# Designing a nanobody against MepB

The target is the MepB protein from Microbacteriaceae, or possibly one domain of it, and the binder is a nanobody. Every structure and binding change below is computed, not measured.

Target sequence: MRTLRARHRDCSEPSADATNADYGAQTLTIDGLTARLRIGRVTPRKVGLFVAVWERGDDGTTRPFAAEGDTELLLVIVRDDAQLGLFTFPRRALCEHGILSVAGEGGKRGFRLYPPWSETSSAQARRTQQWQQGYFETISDLPA

Starting nanobody: EVQLVESGGGLVQAGGSLRLSCVASGITVSTRLLAWYRQPPGNERDWVATIFRRFIGYADSVKGRFTVSRDNAKNTLYLQMNSLEPEDTATYYCWDFFANIWGQGTLVTVSS

Structure prediction before any mutation:
Amino acid sequence: MRTLRARHRDCSEPSADATNADYGAQTLTIDGLTARLRIGRVTPRKVGLFVAVWERGDDGTTRPFAAEGDTELLLVIVRDDAQLGLFTFPRRALCEHGILSVAGEGGKRGFRLYPPWSETSSAQARRTQQWQQGYFETISDLPA
Amino acid sequence: EVQLVESGGGLVQAGGSLRLSCVASGITVSTRLLAWYRQPPGNERDWVATIFRRFIGYADSVKGRFTVSRDNAKNTLYLQMNSLEPEDTATYYCWDFFANIWGQGTLVTVSS
């Protein structure tokens, strides 16, 4: 696993094509559940952060993670200059909000994150921040 | 200042076992995202294992043979390595993701 800090300065163009190598090498297990660990990338031109959540198929193509697959949790570490937080999204939430594909349809290769410190202004961003808030916690024992 | 100091490396016969230690200062190991990496001679560093809270992950090449753990009272991360193979020969490093700090490494040599 390469350090994600060394790669964060390459996030000038957040897309589904952002290299999954920054994210996809971090698969964890708790009590038999598969958890995928990602680092949110701050996007200088937009409020909030972006996270890539895709996998490479056997044929070399990329696709969203599938609800039928083994993804039970998505953990996303988020940081600004002063604050560090963690989103823990269960499968149900990922399905409900269109992040996982279902029967090969839908899903996303990445999505926006709005921790509580993000200053959202559009109605859509505020609604997204609201539902994400239920899965957020502050990591308060870390140095700035 | 965050510091990580690995120890416990050495020469071991194939099939043997070894436990590596990573003593941390400036952080609390129980709350950090910590990982073990290894660098085989003449090669790049390869990920070995990660621990974050109760979440644990292993590289496919070490699953079932290596176990990562922590001792919070000693502020220490461990890597228990069993069924060692010559391919496990490497310098082993611990890493704190949040501080982006590496230890200086400990050499493990597995002879056939």

Residues are numbered sequentially along each chain, not by an antibody scheme.

The starting design sits against a largely hydrophobic face of the target's strands, with CDR2, its second binding loop, supplying much of the contact. There, F55 nestles among target L28, I30, A35, L73 and L75, while F52 rests on target L86 and R54 on target I30. Binder R53 forms a salt bridge with target E137, and I56 makes a backbone-to-backbone hydrogen bond with target T29.

In CDR3, F97 lies against target I39, while F98 meets target I77, L84 and L142 and hydrogen-bonds through its backbone to target R79. From CDR1, R32 leans on target L142. Each variant builds on the best design so far, called the working design.

1. Here R54K and G57K lower predicted binding. In CDR2, R54 rests on target I30 and G57 grazes target T27 and L28, but with two lysines the nanobody cannot be placed reliably. A long side chain may not fit where glycine sits, though the loss of arginine could also matter. The starting design stays.

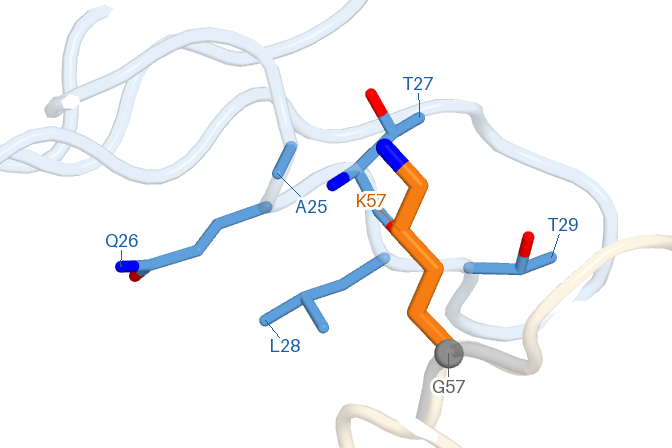
G57K laid onto the earlier pose near target T27, L28 and T29, with the old residue in gray, the new one in orange and the target in blue. Throughout, dashed lines are the polar contacts of just the one model drawn; the text counts only contacts that most of the models share.

2. The modelled interaction between the target and the variant with I56T and F97E benefits. T56 keeps the backbone bond to target T29, which needs no particular side chain. The pose shifts, and position 97 trades hydrophobic contact with target I39 for a hydrogen bond to target Y23. Polar residues may suit these spots, but their effects cannot be separated. Both enter the working design.

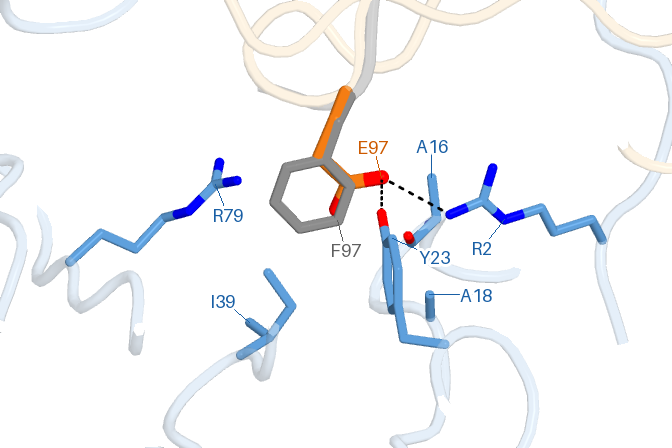
F97E near target Y23, I39 and R79, with the old binder laid onto the new pose.

3. Once E97D and F98Y are in the sequence, affinity is expected to be lower. E97 bonds to target Y23 and F98 sits against target I77, L84 and I139, whereas the variant has no dependable pose. Aspartate shortens the acid's reach, and tyrosine brings a hydroxyl to a greasy patch, so either could be responsible. Neither is kept.

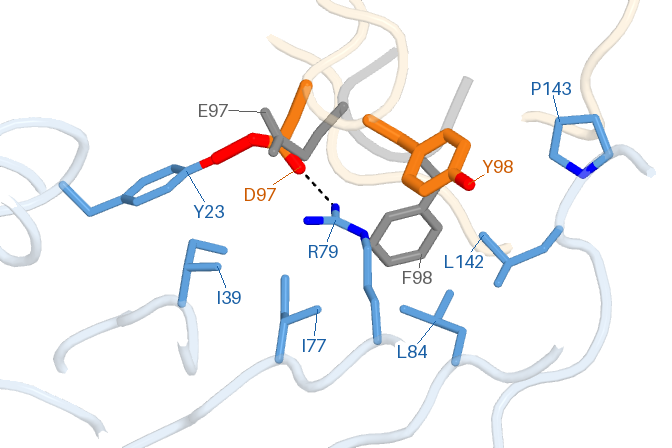
F98Y and E97D with target Y23, I39, I77, R79 and L84.

4. Scoring T31D suggests much better predicted binding to the target. In CDR1, T31 only brushes target S140, and D31 has no stable partner, so the contacts do not explain the gain. The added negative charge might affect the loop's shape or its longer-range electrostatics. T31D joins the working design.

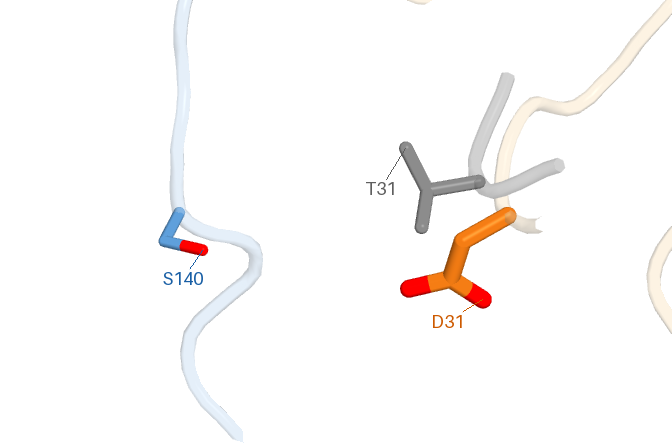
T31D beside target S140.

5. Computed binding after E97D and N100P deteriorates. In the current working design, E97 forms a salt bridge with target R9, touches target I39 and bonds through its backbone to target R79. D97 merely rests on target Y23, and P100 gives up the contact N100 makes with target R5. As the pose moves, binder T28 and F52 gain contacts while L33 and W102 lose some. A shorter acid or a stiffer backbone may unsettle CDR3, and both mutations are dropped.

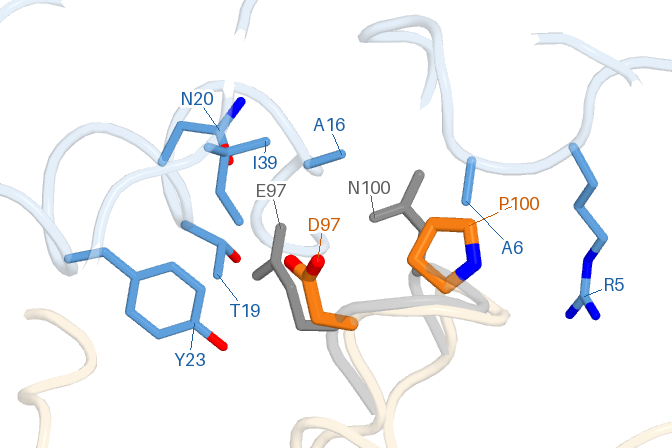
E97D and N100P near target R5, Y23 and I39, with the old binder laid onto the new pose.

6. Here F55W and F98W sharply lower predicted binding. Each phenylalanine occupies a hydrophobic patch, F55 around target L28 and L75, and F98 around target I77 and L84. With tryptophans, no convincing complex emerges, perhaps because at least one site cannot take the larger ring system. The working design is unchanged.

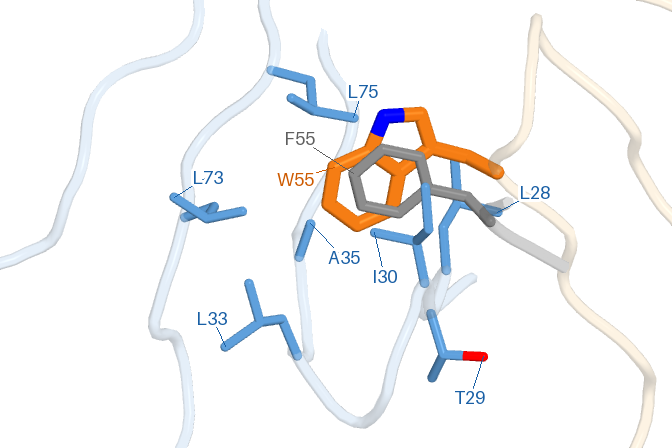
F55W among target L28, I30, A35, L73 and L75.

7. The modelled interaction with the F55Y and I101L variant is essentially unaffected. Y55 touches the same target residues as F55, suggesting that this pocket tolerates a hydroxyl on the ring. Binder position 101 has no lasting contact before or after. The pose shifts, bringing E97 against target I77 and taking W102 off target L4. Neither mutation is carried forward.

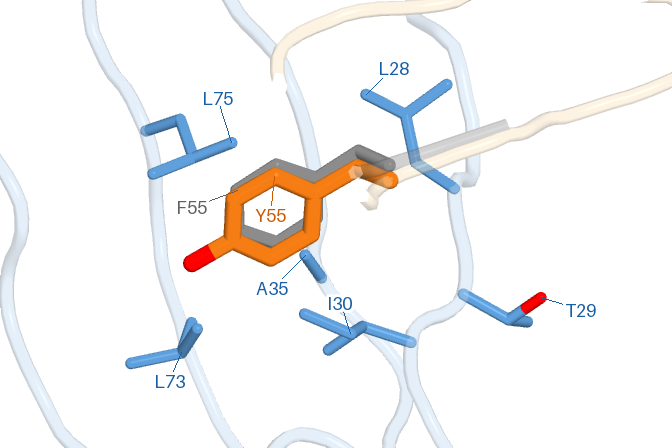
F55Y among target L28, I30, A35, L73 and L75.

8. Once I27K and R32H are in CDR1, affinity is expected to be higher. The hydrogen bond to the backbone of target D141 changes hands: R32 supplies it before, K27 afterward, and neither I27 nor H32 has a steady partner. In the shifted pose, E97 moves from target I39 to I77, L33 leaves target I77 and W102 leaves target L4. Lysine's long, flexible side chain may reach that backbone more comfortably, though either mutation could drive the gain. Both are kept.

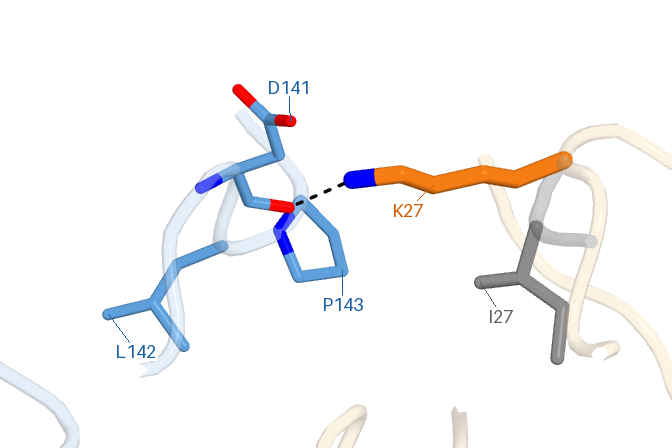
I27K beside target D141, L142 and P143.

9. Scoring F55I and F98L suggests far poorer predicted binding. The rings that lie against target L28 and L75 at one site, and target I77 and L84 at the other, give way to smaller branched chains, and the pose becomes uncertain. Hydrophobicity alone seems insufficient for at least one site. Both phenylalanines stay.

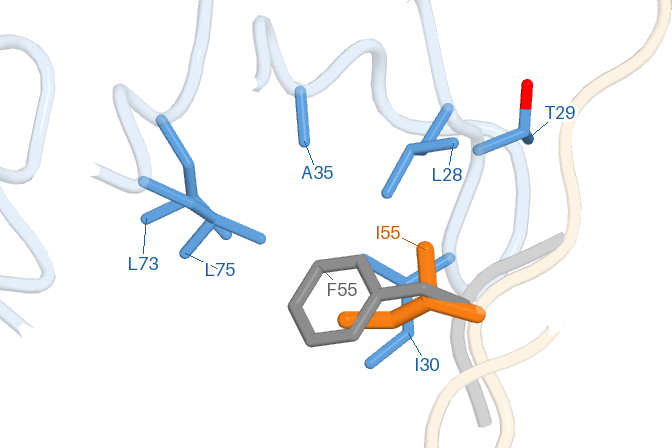
F55I laid onto the earlier pose among target L28, I30, A35, L73 and L75.

10. Computed binding after L33P and F98V deteriorates. P33 retains contact with target L37 and adds target I77. V98 still touches target I77 and bonds to target R79, now also resting against it, but loses target L84 and I139. The pose shifts, giving binder D31 and F52 new contacts while breaking hydrogen bonds from K27 and E97. Valine may be too short for its patch, and proline may distort CDR1. Neither is adopted.

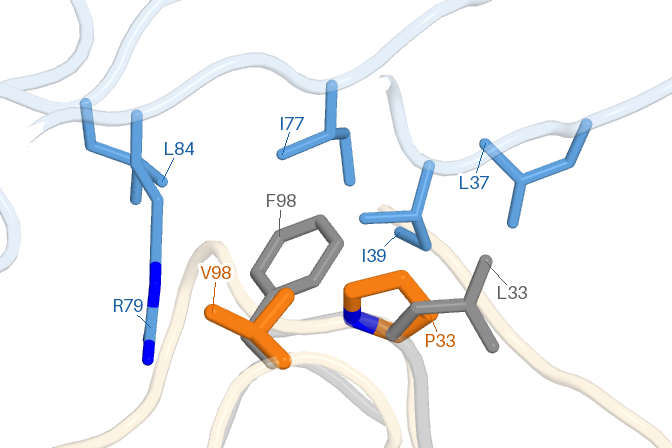
F98V and L33P near target L37, I77, R79 and L84, with the old binder laid onto the new pose.

11. Here L33M and F52M greatly lower predicted binding. L33 sits on target L37 and F52 on target L86, but the variant offers no trustworthy pose for comparison. Methionine is hydrophobic too, yet its flexible chain may be a poor substitute for these more defined shapes. The working design stands.

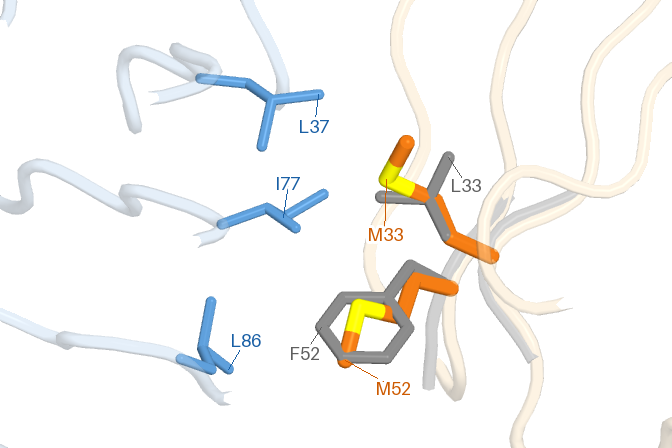
L33M and F52M laid onto the earlier pose near target L37, I77 and L86.

12. The modelled interaction with the F52Y and F98Y variant suffers badly. F52 faces target L86, and F98 faces target I77, L84 and I139, none of whose side chains can hydrogen-bond to a hydroxyl. Burying an unpaired polar group is a plausible cost, although the variant's placement is too uncertain to confirm it. Both mutations are discarded.

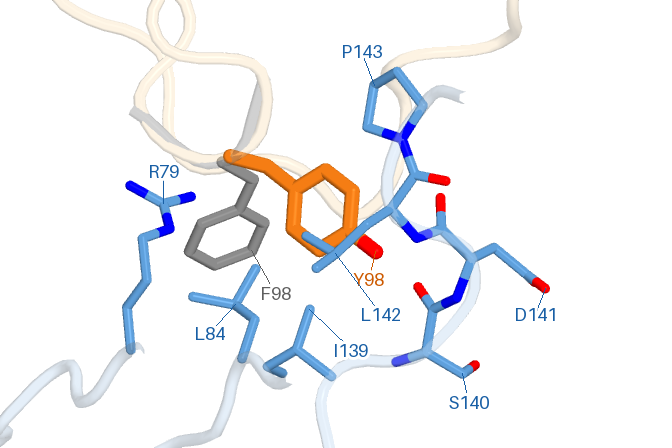
F98Y laid onto the earlier pose near target R79, L84 and I139.

13. Once L33I and R53T are in the sequence, affinity is expected to be much lower. Position 33 moves from target L37 to target I39 and I77, and T53 touches target I139 instead of forming a salt bridge with target E137. In the altered pose, binder R54 takes over that bridge but abandons its own with target D31. K27 also loses its hydrogen bond, and F55 loses target A35. New contacts from binder D31 and F52 apparently fail to compensate, and the pair is dropped.

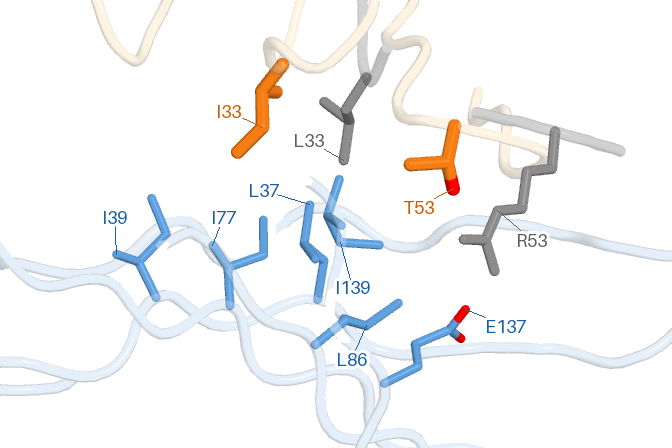
L33I and R53T with target L37, I39, I77, E137 and I139.

14. Scoring L33V and Y58H suggests far poorer predicted binding. Where L33 presses on target L37, the shorter valine only skims target L37 and I77, and H58 loses the tyrosine's faint contact with target T27. The nanobody shifts, so K27 meets target P143, but E97 leaves target I77 and framework Y37 loses its hydrogen bond to target Q26. The original residues may help seat the wider interface, and both stay.

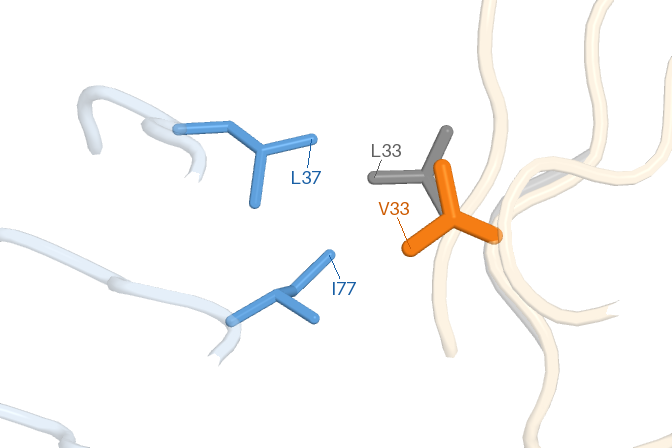
L33V near target L37 and I77, with the old binder laid onto the new pose.

15. Computed binding after T56I and F98I deteriorates steeply. Both positions keep their backbone bonds, to target T29 and R79 respectively, but I98 no longer reaches target I139. In the shifted pose, binder K27 and Y37 lose hydrogen bonds while binder D31 and E97 gain others. Losing the ring is a plausible cause, though restoring isoleucine at 56 may contribute. Neither mutation is kept.

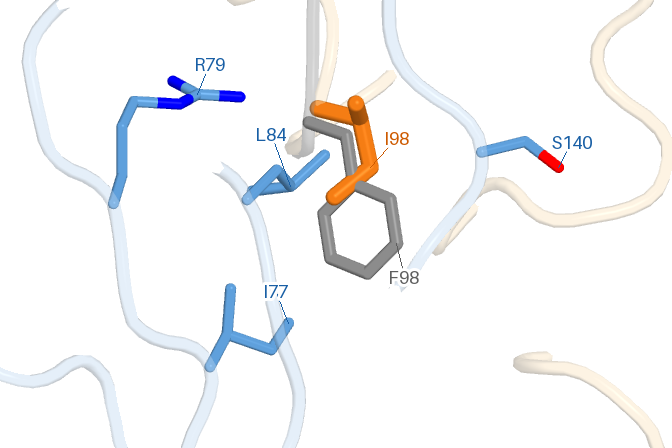
F98I near target I77, R79 and L84, with the old binder laid onto the new pose.

The best design overall is variant 8, which carries I27K, T31D, R32H, I56T and F97E. It is predicted to bind far better than the start, and its interface is modelled with confidence.

Final nanobody: EVQLVESGGGLVQAGGSLRLSCVASGKTVSDHLLAWYRQPPGNERDWVATIFRRFTGYADSVKGRFTVSRDNAKNTLYLQMNSLEPEDTATYYCWDEFANIWGQGTLVTVSS

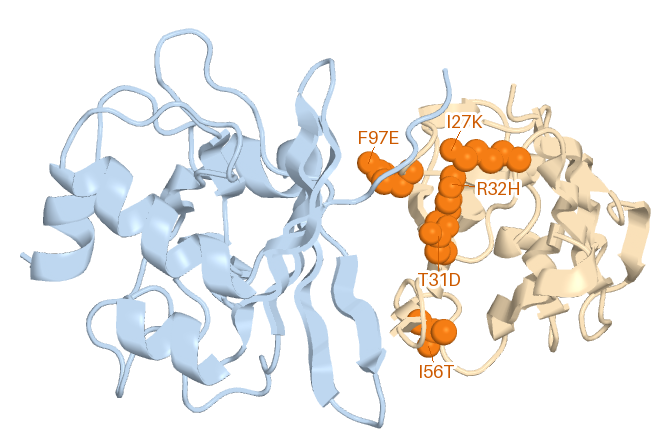
The final complex, with the target in pale blue, the nanobody in pale orange and the side chains that differ from the start as orange spheres.

So what does MepB want from a binder? The predictions favor aromatic anchors on its hydrophobic strands: F55 among target L28, I30, A35, L73 and L75, and F98 against target I77, L84 and the nearby loop residue I139. Tyrosine appears acceptable at 55. Supporting them are L33 on target L37 and F52 on target L86.

Around that core, the predictions favor polar contacts. Binder R53 and R54 pair with target E137 and D31, K27 reaches the backbone of target D141, and T56 bonds backbone to backbone with target T29. The backbones of E97 and F98 hold target R79, while binder Y37, W47 and T50 gather around target Q26. Aspartate at binder position 31 gives the only gain traceable to a single mutation, despite having no steady contact.

The changes to avoid are enlarging the anchors, making them aliphatic, adding hydroxyls at binder positions 52 and 98, replacing L33, shortening E97 or removing the CDR2 arginines. Each warning rests on paired mutations, so individual blame is uncertain. Taken together, the predictions favor preserving the shape of the hydrophobic core and tuning the polar and charged residues around it.